Q: What chemical problem does this site on a Pseudomonas phage tail assembly chaperone pose for a nanobody?

A: It is mostly helical, with leucines, valines and isoleucines interspersed among polar and charged residues. A binder has to cover the greasy patches without burying their polar neighbors unpaired. Every structure and change in binding discussed here is a computer prediction, with no laboratory measurement behind it.

Q: Take these two chains, each numbered sequentially rather than by an antibody scheme.

Target: MAKISILQNPTFKADVEIPRVGDKPVKVQFVFNYLDRDKLADFTDAGLSSSKEVRELLDKDPTVREVTAKILDHQIDQLQTIIASWGFEEELNESNLRALVGSAASVPEAILIAYHGAYKAAREGN

Starting nanobody: QVQLVETGGGLVQPGGSLKLSCAASGSISDIILMGWYRQAPGKQRELVATMGSKGTILSEDSVKGRFTISRDNAKNTVYLQMNSLKPEDTAVYYCNAFKAGPIIIFYWGQGTQVTVSS

Predicted complex (target, then binder):
Amino acid sequence: MAKISILQNPTFKADVEIPRVGDKPVKVQFVFNYLDRDKLADFTDAGLSSSKEVRELLDKDPTVREVTAKILDHQIDQLQTIIASWGFEEELNESNLRALVGSAASVPEAILIAYHGAYKAAREGN
Amino acid sequence: QVQLVETGGGLVQPGGSLKLSCAASGSISDIILMGWYRQAPGKQRELVATMGSKGTILSEDSVKGRFTISRDNAKNTVYLQMNSLKPEDTAVYYCNAFKAGPIIIFYWGQGTQVTVSS
Repeated sequence: MAKISILQNPTFKADVEIPRVGDKPVKVQFVFNYLDRDKLADFTDAGLSSSKEVRELLDKDPTVREVTAKILDHQIDQLQTIIASWGFEEELNESNLRALVGSAASVPEAILIAYHGAYKAAREGN
Repeated sequence: QVQLVETGGGLVQPGGSLKLSCAASGSISDIILMGWYRQAPGKQRELVATMGSKGTILSEDSVKGRFTISRDNAKNTVYLQMNSLKPEDTAVYYCNAFKAGPIIIFYWGQGTQVTVSS
């Protein structure tokens, strides 16, 4: 009889369609961190805090550069939390992640949508 | 999920005008910025103009005085009135919405081509 652990798998996989300038999108496999209840709460609080910071910045007569930089920093923080590994040839680190996001503005959306869909399925599909 | 549908692109002569529209639908609460980016061949996508939910307007210097962003809250639609168009304005224009919340997401439209050529 197989033994069943109370521990969840620490990661799950999903394919992400990465847009390519002047070309069709490519599918890249990502391995995402499974966030347990406590880590999901931390992630949620960080997102709410980041959203509050952007709202407050908008009230302070900001420049385009200030708003764009703040949002990018928050997107990178989110992606670093959820990504365990990726199918690109480059090593997963902050510098390469920023390069990826900077190469196509829709990349954070593609990753987060894939994460959310796969996370929900992994949590509910048992 | 937020869906963004752009209309209004086309071909226009230098000095001409176009008006872009972007209608948002779906889970549109907590959108705190909605506006327009553009991407010319071989260049990074760049902000053109965006509007905060409280009315703050951010525009790139190169379009100030020529482009005007506005919104119709009843229709969840933002507009970009583009006047005095130059060949340098040629690009695909993308509607963008920044949704605040526990997960920060930018949503993008499919894009509409604007071509300024004589």

Substitutions are always in the nanobody, and the parent is the best design so far. Is F106→H, in CDR3, an upgrade over the starting sequence?

A: Yes, it is a predicted upgrade, and it becomes the parent. F106 rests against target I71, whereas histidine only grazes target A105 and E109. Framework W108 also loses its packing against target A105. A more polar ring may suit the neighborhood of a glutamate, but the contacts alone do not explain the gain.

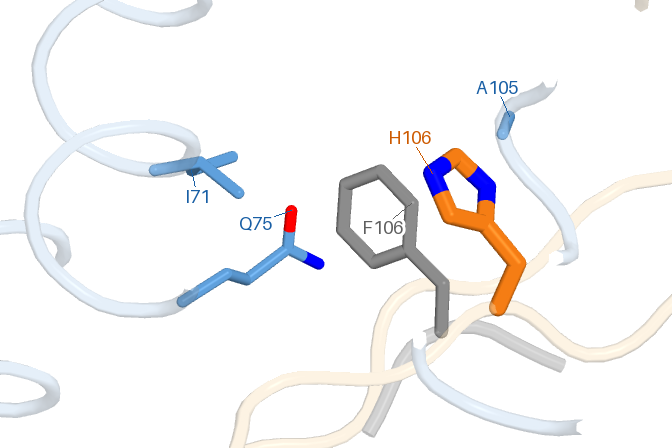
F106→H near target I71, Q75 and A105, with the old side chain gray, the new one orange and target residues blue. The close-ups each come from a single predicted structure, whose polar contacts are dashed; the text goes by what most predictions agree on, which may be fewer bonds.

Q: Does G101→S, in CDR3, make this a weaker binder?

A: Yes, weaker in the model, so the parent stays. The glycine backbone hydrogen-bonds to target S51. Serine loses that bond and just brushes target L48, and new contacts from binder I32, Q44 and A100 do not compensate. The loop may need glycine's conformational freedom to lie so close to the helix.

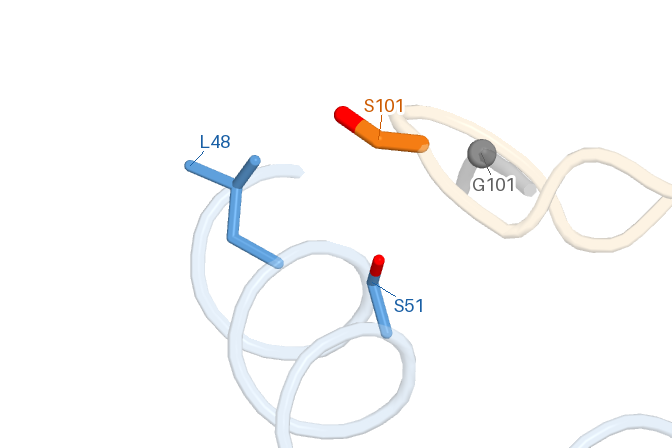
G101→S with target L48 and S51.

Q: Any binding benefit from L58→A in CDR2 together with A100→H in CDR3?

A: None. The pair is a large predicted liability and is dropped. In the parent, binder L58 leans on target P62 and V67, while A100 sits lightly by target S51 and R55. The new design cannot be placed reliably on the target. Lost hydrophobic cover or crowding by histidine could each be responsible.

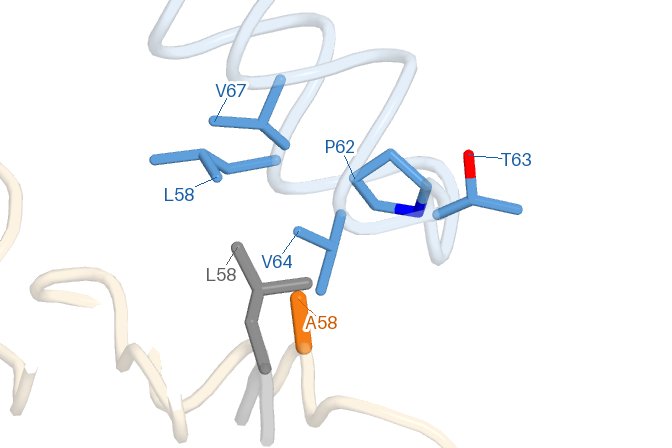
The nanobody's L58→A with target L58, P62, T63, V64 and V67.

Q: Is T56→I in CDR2, combined with A100→L, an upgrade over the parent?

A: No, it is a computed downgrade, and the parent stands. T56 touches target L58 and hydrogen-bonds to its backbone. Isoleucine has no hydroxyl for that bond and meets target P62 instead, which binder L58 stops touching. L100 gains packing against target S51, V54 and R55. The added nonpolar contact may not repay the lost bond, though the two substitutions cannot be judged separately.

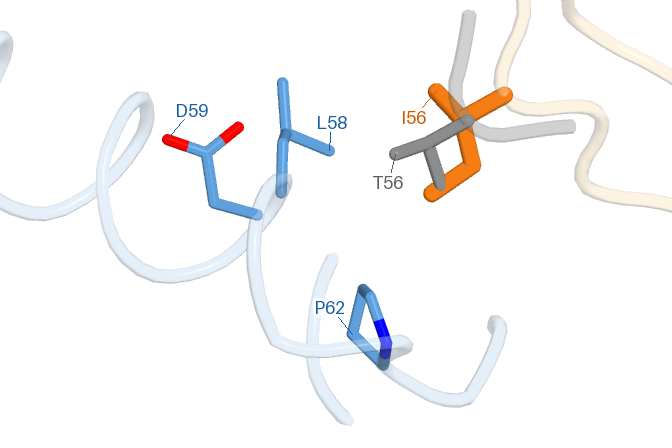
T56→I with target L58, D59 and P62.

Q: Does I31→T, in CDR1, weaken binding?

A: Yes, the prediction is far weaker, and it is not kept. I31 has no persistent contact with the target, yet with threonine the model finds no dependable arrangement of the complex. Direct contacts do not explain this. Perhaps the isoleucine supports the loop that presents its neighbors I32 and L33.

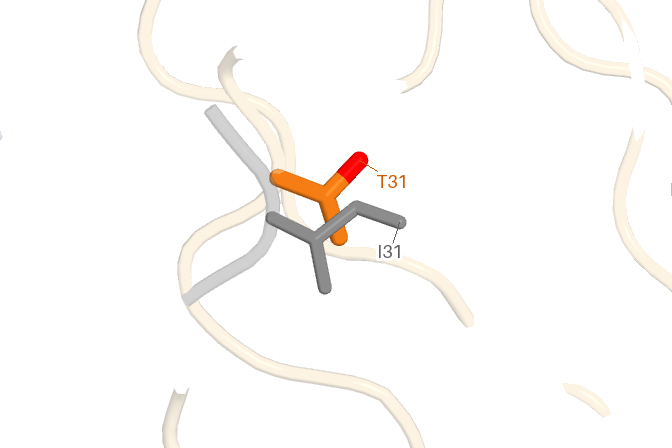
I31→T, with no target residue close enough to be drawn.

Q: Any benefit from P102→A with H106→D, both in CDR3?

A: No predicted benefit and no harm, so the parent is unchanged. P102 nestles against target F43 and T44, with a backbone hydrogen bond to target Q78. Alanine keeps only faint contacts nearby. Aspartate, like histidine, merely skims the area around target A105 and E109. Binder A100 gains a backbone bond to target S51 and I32 reaches target L58, while T56 loses its packing there. These shifts may offset one another.

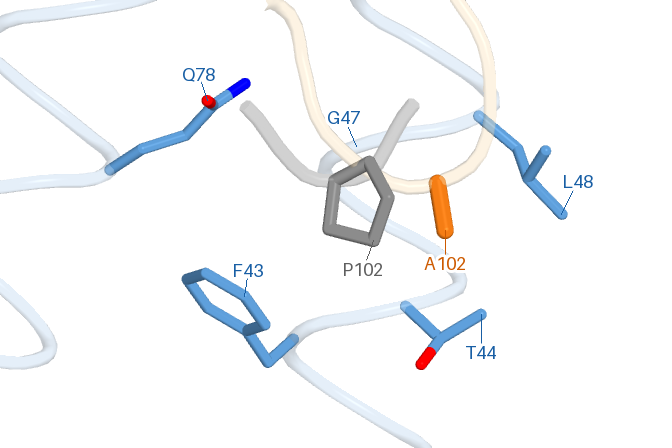
P102→A with target F43, T44, G47, L48 and Q78.

Q: Is I104→F, in CDR3, an upgrade?

A: Yes, a large predicted upgrade, and this design becomes the parent. Isoleucine lies among target S51, V54, I71 and H74. Phenylalanine keeps all four and adds target S50, although the backbone hydrogen bonds to target H74 and Q75 disappear. Meanwhile, binder A100 gains backbone bonds to target S51 and R55, and I32 meets target L58. The broad ring probably fills the space between the helices better, helping the rest of the loop settle.

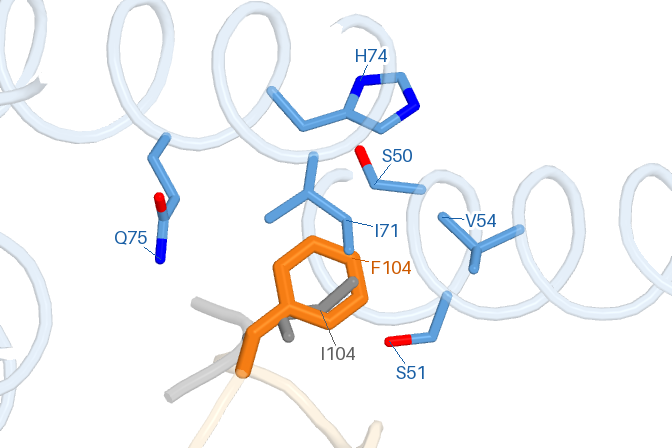
I104→F among target S50, S51, V54, I71, H74 and Q75.

Q: Does L33→N, in CDR1, make the nanobody a weaker binder?

A: Yes, much weaker by prediction, and leucine stays. L33 presses against target L58, which asparagine scarcely reaches. The side chains are similar in size, so the likely problem is polarity: an amide gives up favorable interactions with water and gets little back from a leucine.

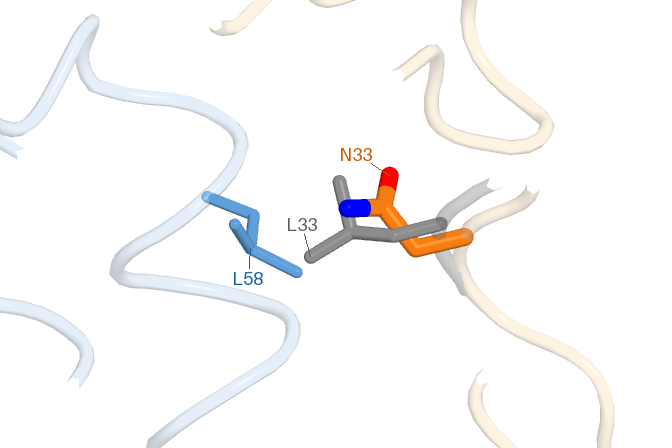
L33→N beside target L58.

Q: Any benefit from P102→A paired with I105→T in CDR3?

A: Neither benefit nor harm is expected, and the pair is not carried forward. Alanine gives up proline's contacts with target T44 and L48 but keeps the backbone bond to target Q78. I105 rests on target I113, whereas threonine only brushes it and target E109. Both side-chain contacts appear dispensable in this combination.

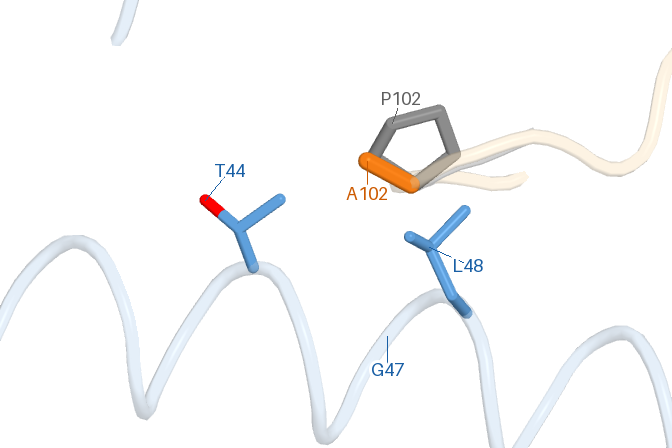
P102→A with target T44, G47 and L48.

Q: Is P102→I an upgrade over the parent?

A: No, the model makes it a sideways move, so proline remains. Isoleucine retains the contacts with target T44, L48 and Q78 and adds target F43, but neighboring binder I103 loses target H116. Extra hydrophobic bulk here seems to bring no net gain.

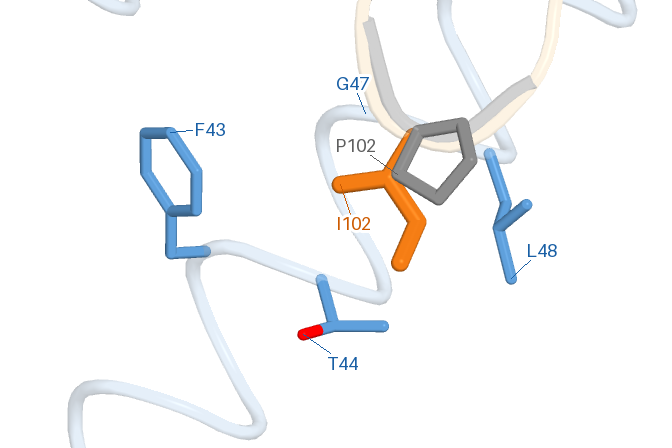
P102→I with target F43, T44, G47 and L48.

Q: Does P102→T weaken binding?

A: No, predicted binding is about the same, and the parent stays. Threonine loses target T44 while keeping target L48 and the backbone bond to target Q78. With alanine, isoleucine and threonine all tolerated, neither proline's rigid ring nor its exact packing looks essential.

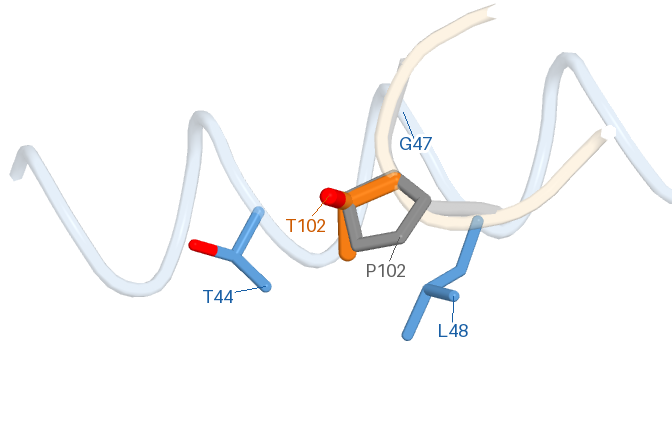
P102→T with target T44, G47 and L48.

Q: Any benefit from D30→E in CDR1?

A: No computed benefit, but no harm either, and it is not adopted. D30 forms a salt bridge with target R55. The longer glutamate loses it and just grazes target L48. That bridge is probably worth little, as is common for charge pairs that must compete with water.

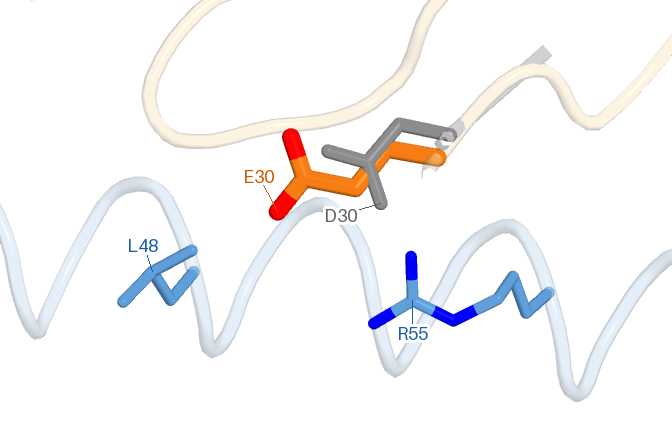
D30→E with target L48 and R55.

Q: Is A100→P an upgrade?

A: No, it is a steep predicted downgrade and is discarded. The A100 backbone hydrogen-bonds to target S51 and R55. Proline touches target S51 but makes neither bond. The D30 salt bridge also goes, and new contacts from binder I32 and Q44 do not make up the loss. Proline lacks a backbone NH and restricts the chain's shape, either of which could spoil this close approach to the helix.

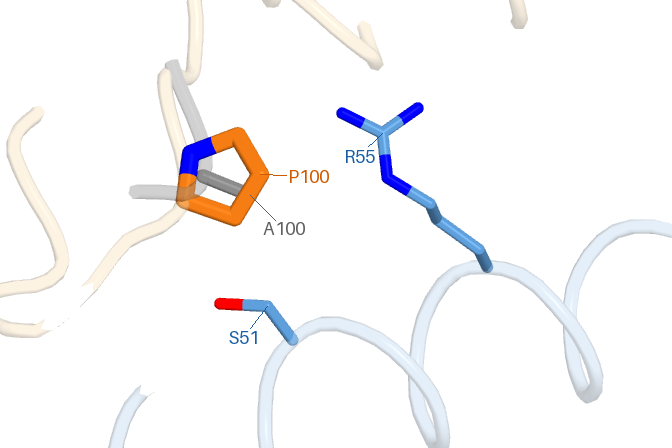
A100→P with target S51 and R55.

Q: Does F98→D, in CDR3, make this a weaker binder?

A: Yes, far weaker in the prediction, so the parent holds. F98 lies against target I71, and with aspartate no trustworthy binding mode emerges. A charge beside that hydrophobic residue would probably be costly to bury.

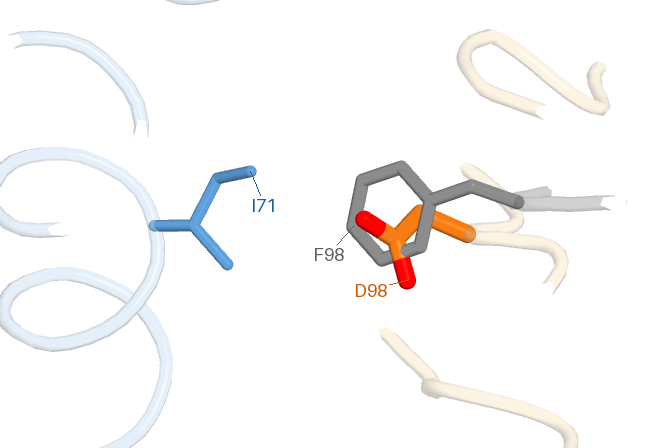
F98→D near target I71.

Q: Any benefit from T56→F together with A100→S?

A: None. The model treats the pair as a major liability, and it is left behind. Phenylalanine spreads over target L58, P62, V64 and V67, but the threonine's bond to the target L58 backbone is gone. Binder L47, L58 and F104 lose contact with target V64, P62 and S50, respectively, though K54 gains packing against target D59. S100 touches target S51 and hydrogen-bonds to target R55, in place of alanine's two backbone bonds. The ring may be displacing useful contacts, but serine could share the blame.

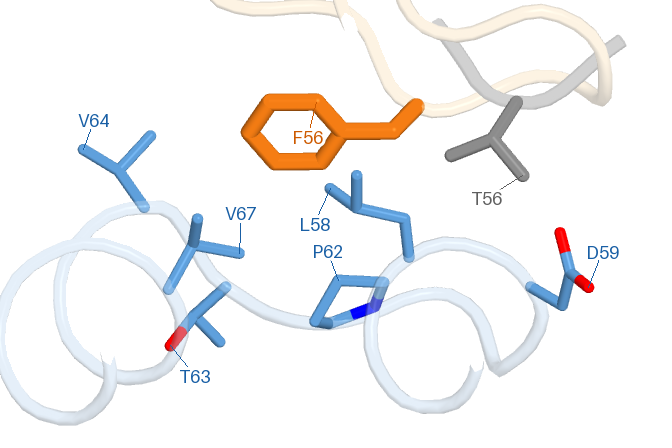
T56→F with target L58, D59, P62, T63, V64 and V67.

Q: Is G52→S in CDR2, combined with F98→L, an upgrade?

A: Yes, a predicted upgrade, and it becomes the parent. G52 has no lasting target contact, while serine lightly touches target L58. Leucine at 98 meets target I71 more loosely than phenylalanine does, and binder F104 loses target S50. These contacts do not explain the gain. Serine might steady CDR2, or leucine might fit better alongside F104 while staying nonpolar, but neither can take the credit alone.

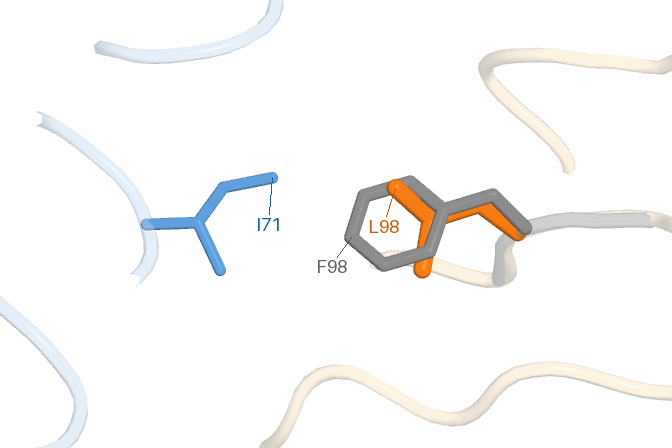
F98→L near target I71.

Q: Which design is best overall?

A: The one carrying F106→H, I104→F, G52→S and F98→L. It is predicted to bind far better than the starting nanobody, with a confidently modelled interface.

Its sequence: QVQLVETGGGLVQPGGSLKLSCAASGSISDIILMGWYRQAPGKQRELVATMSSKGTILSEDSVKGRFTISRDNAKNTVYLQMNSLKPEDTAVYYCNALKAGPIFIHYWGQGTQVTVSS

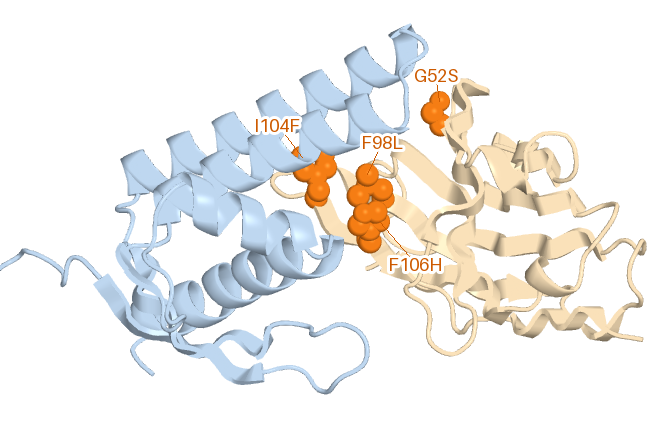
The final complex, with the target pale blue, the nanobody pale orange and side chains that differ from the start as orange spheres.

Q: What does this target want from a binder?

A: The predictions favor an aromatic ring at binder position 104, set among target S51, V54, I71 and H74. They favor hydrophobic side chains at 33, against target L58, and at 98, near target I71, along with isoleucine at 31 despite its lack of direct contact. In CDR3, small A100 and G101 let the backbone hydrogen-bond to target S51, and histidine is preferred to phenylalanine at 106, beside target E109.

In CDR2, the best design keeps K54 paired with target D59, T56 bonded to the target L58 backbone, and binder L58 over target P62, V64 and V67. Support for 56 and 58 comes only from paired substitutions, and 54 is untested. Position 102 is permissive, and the salt bridge from 30 appears optional.

The predictions argue against polar replacements at 31 and 33, a negative charge at 98, proline at 100 and serine at 101. They also discourage enlarging 56 and 100 together, even when doing so adds contacts.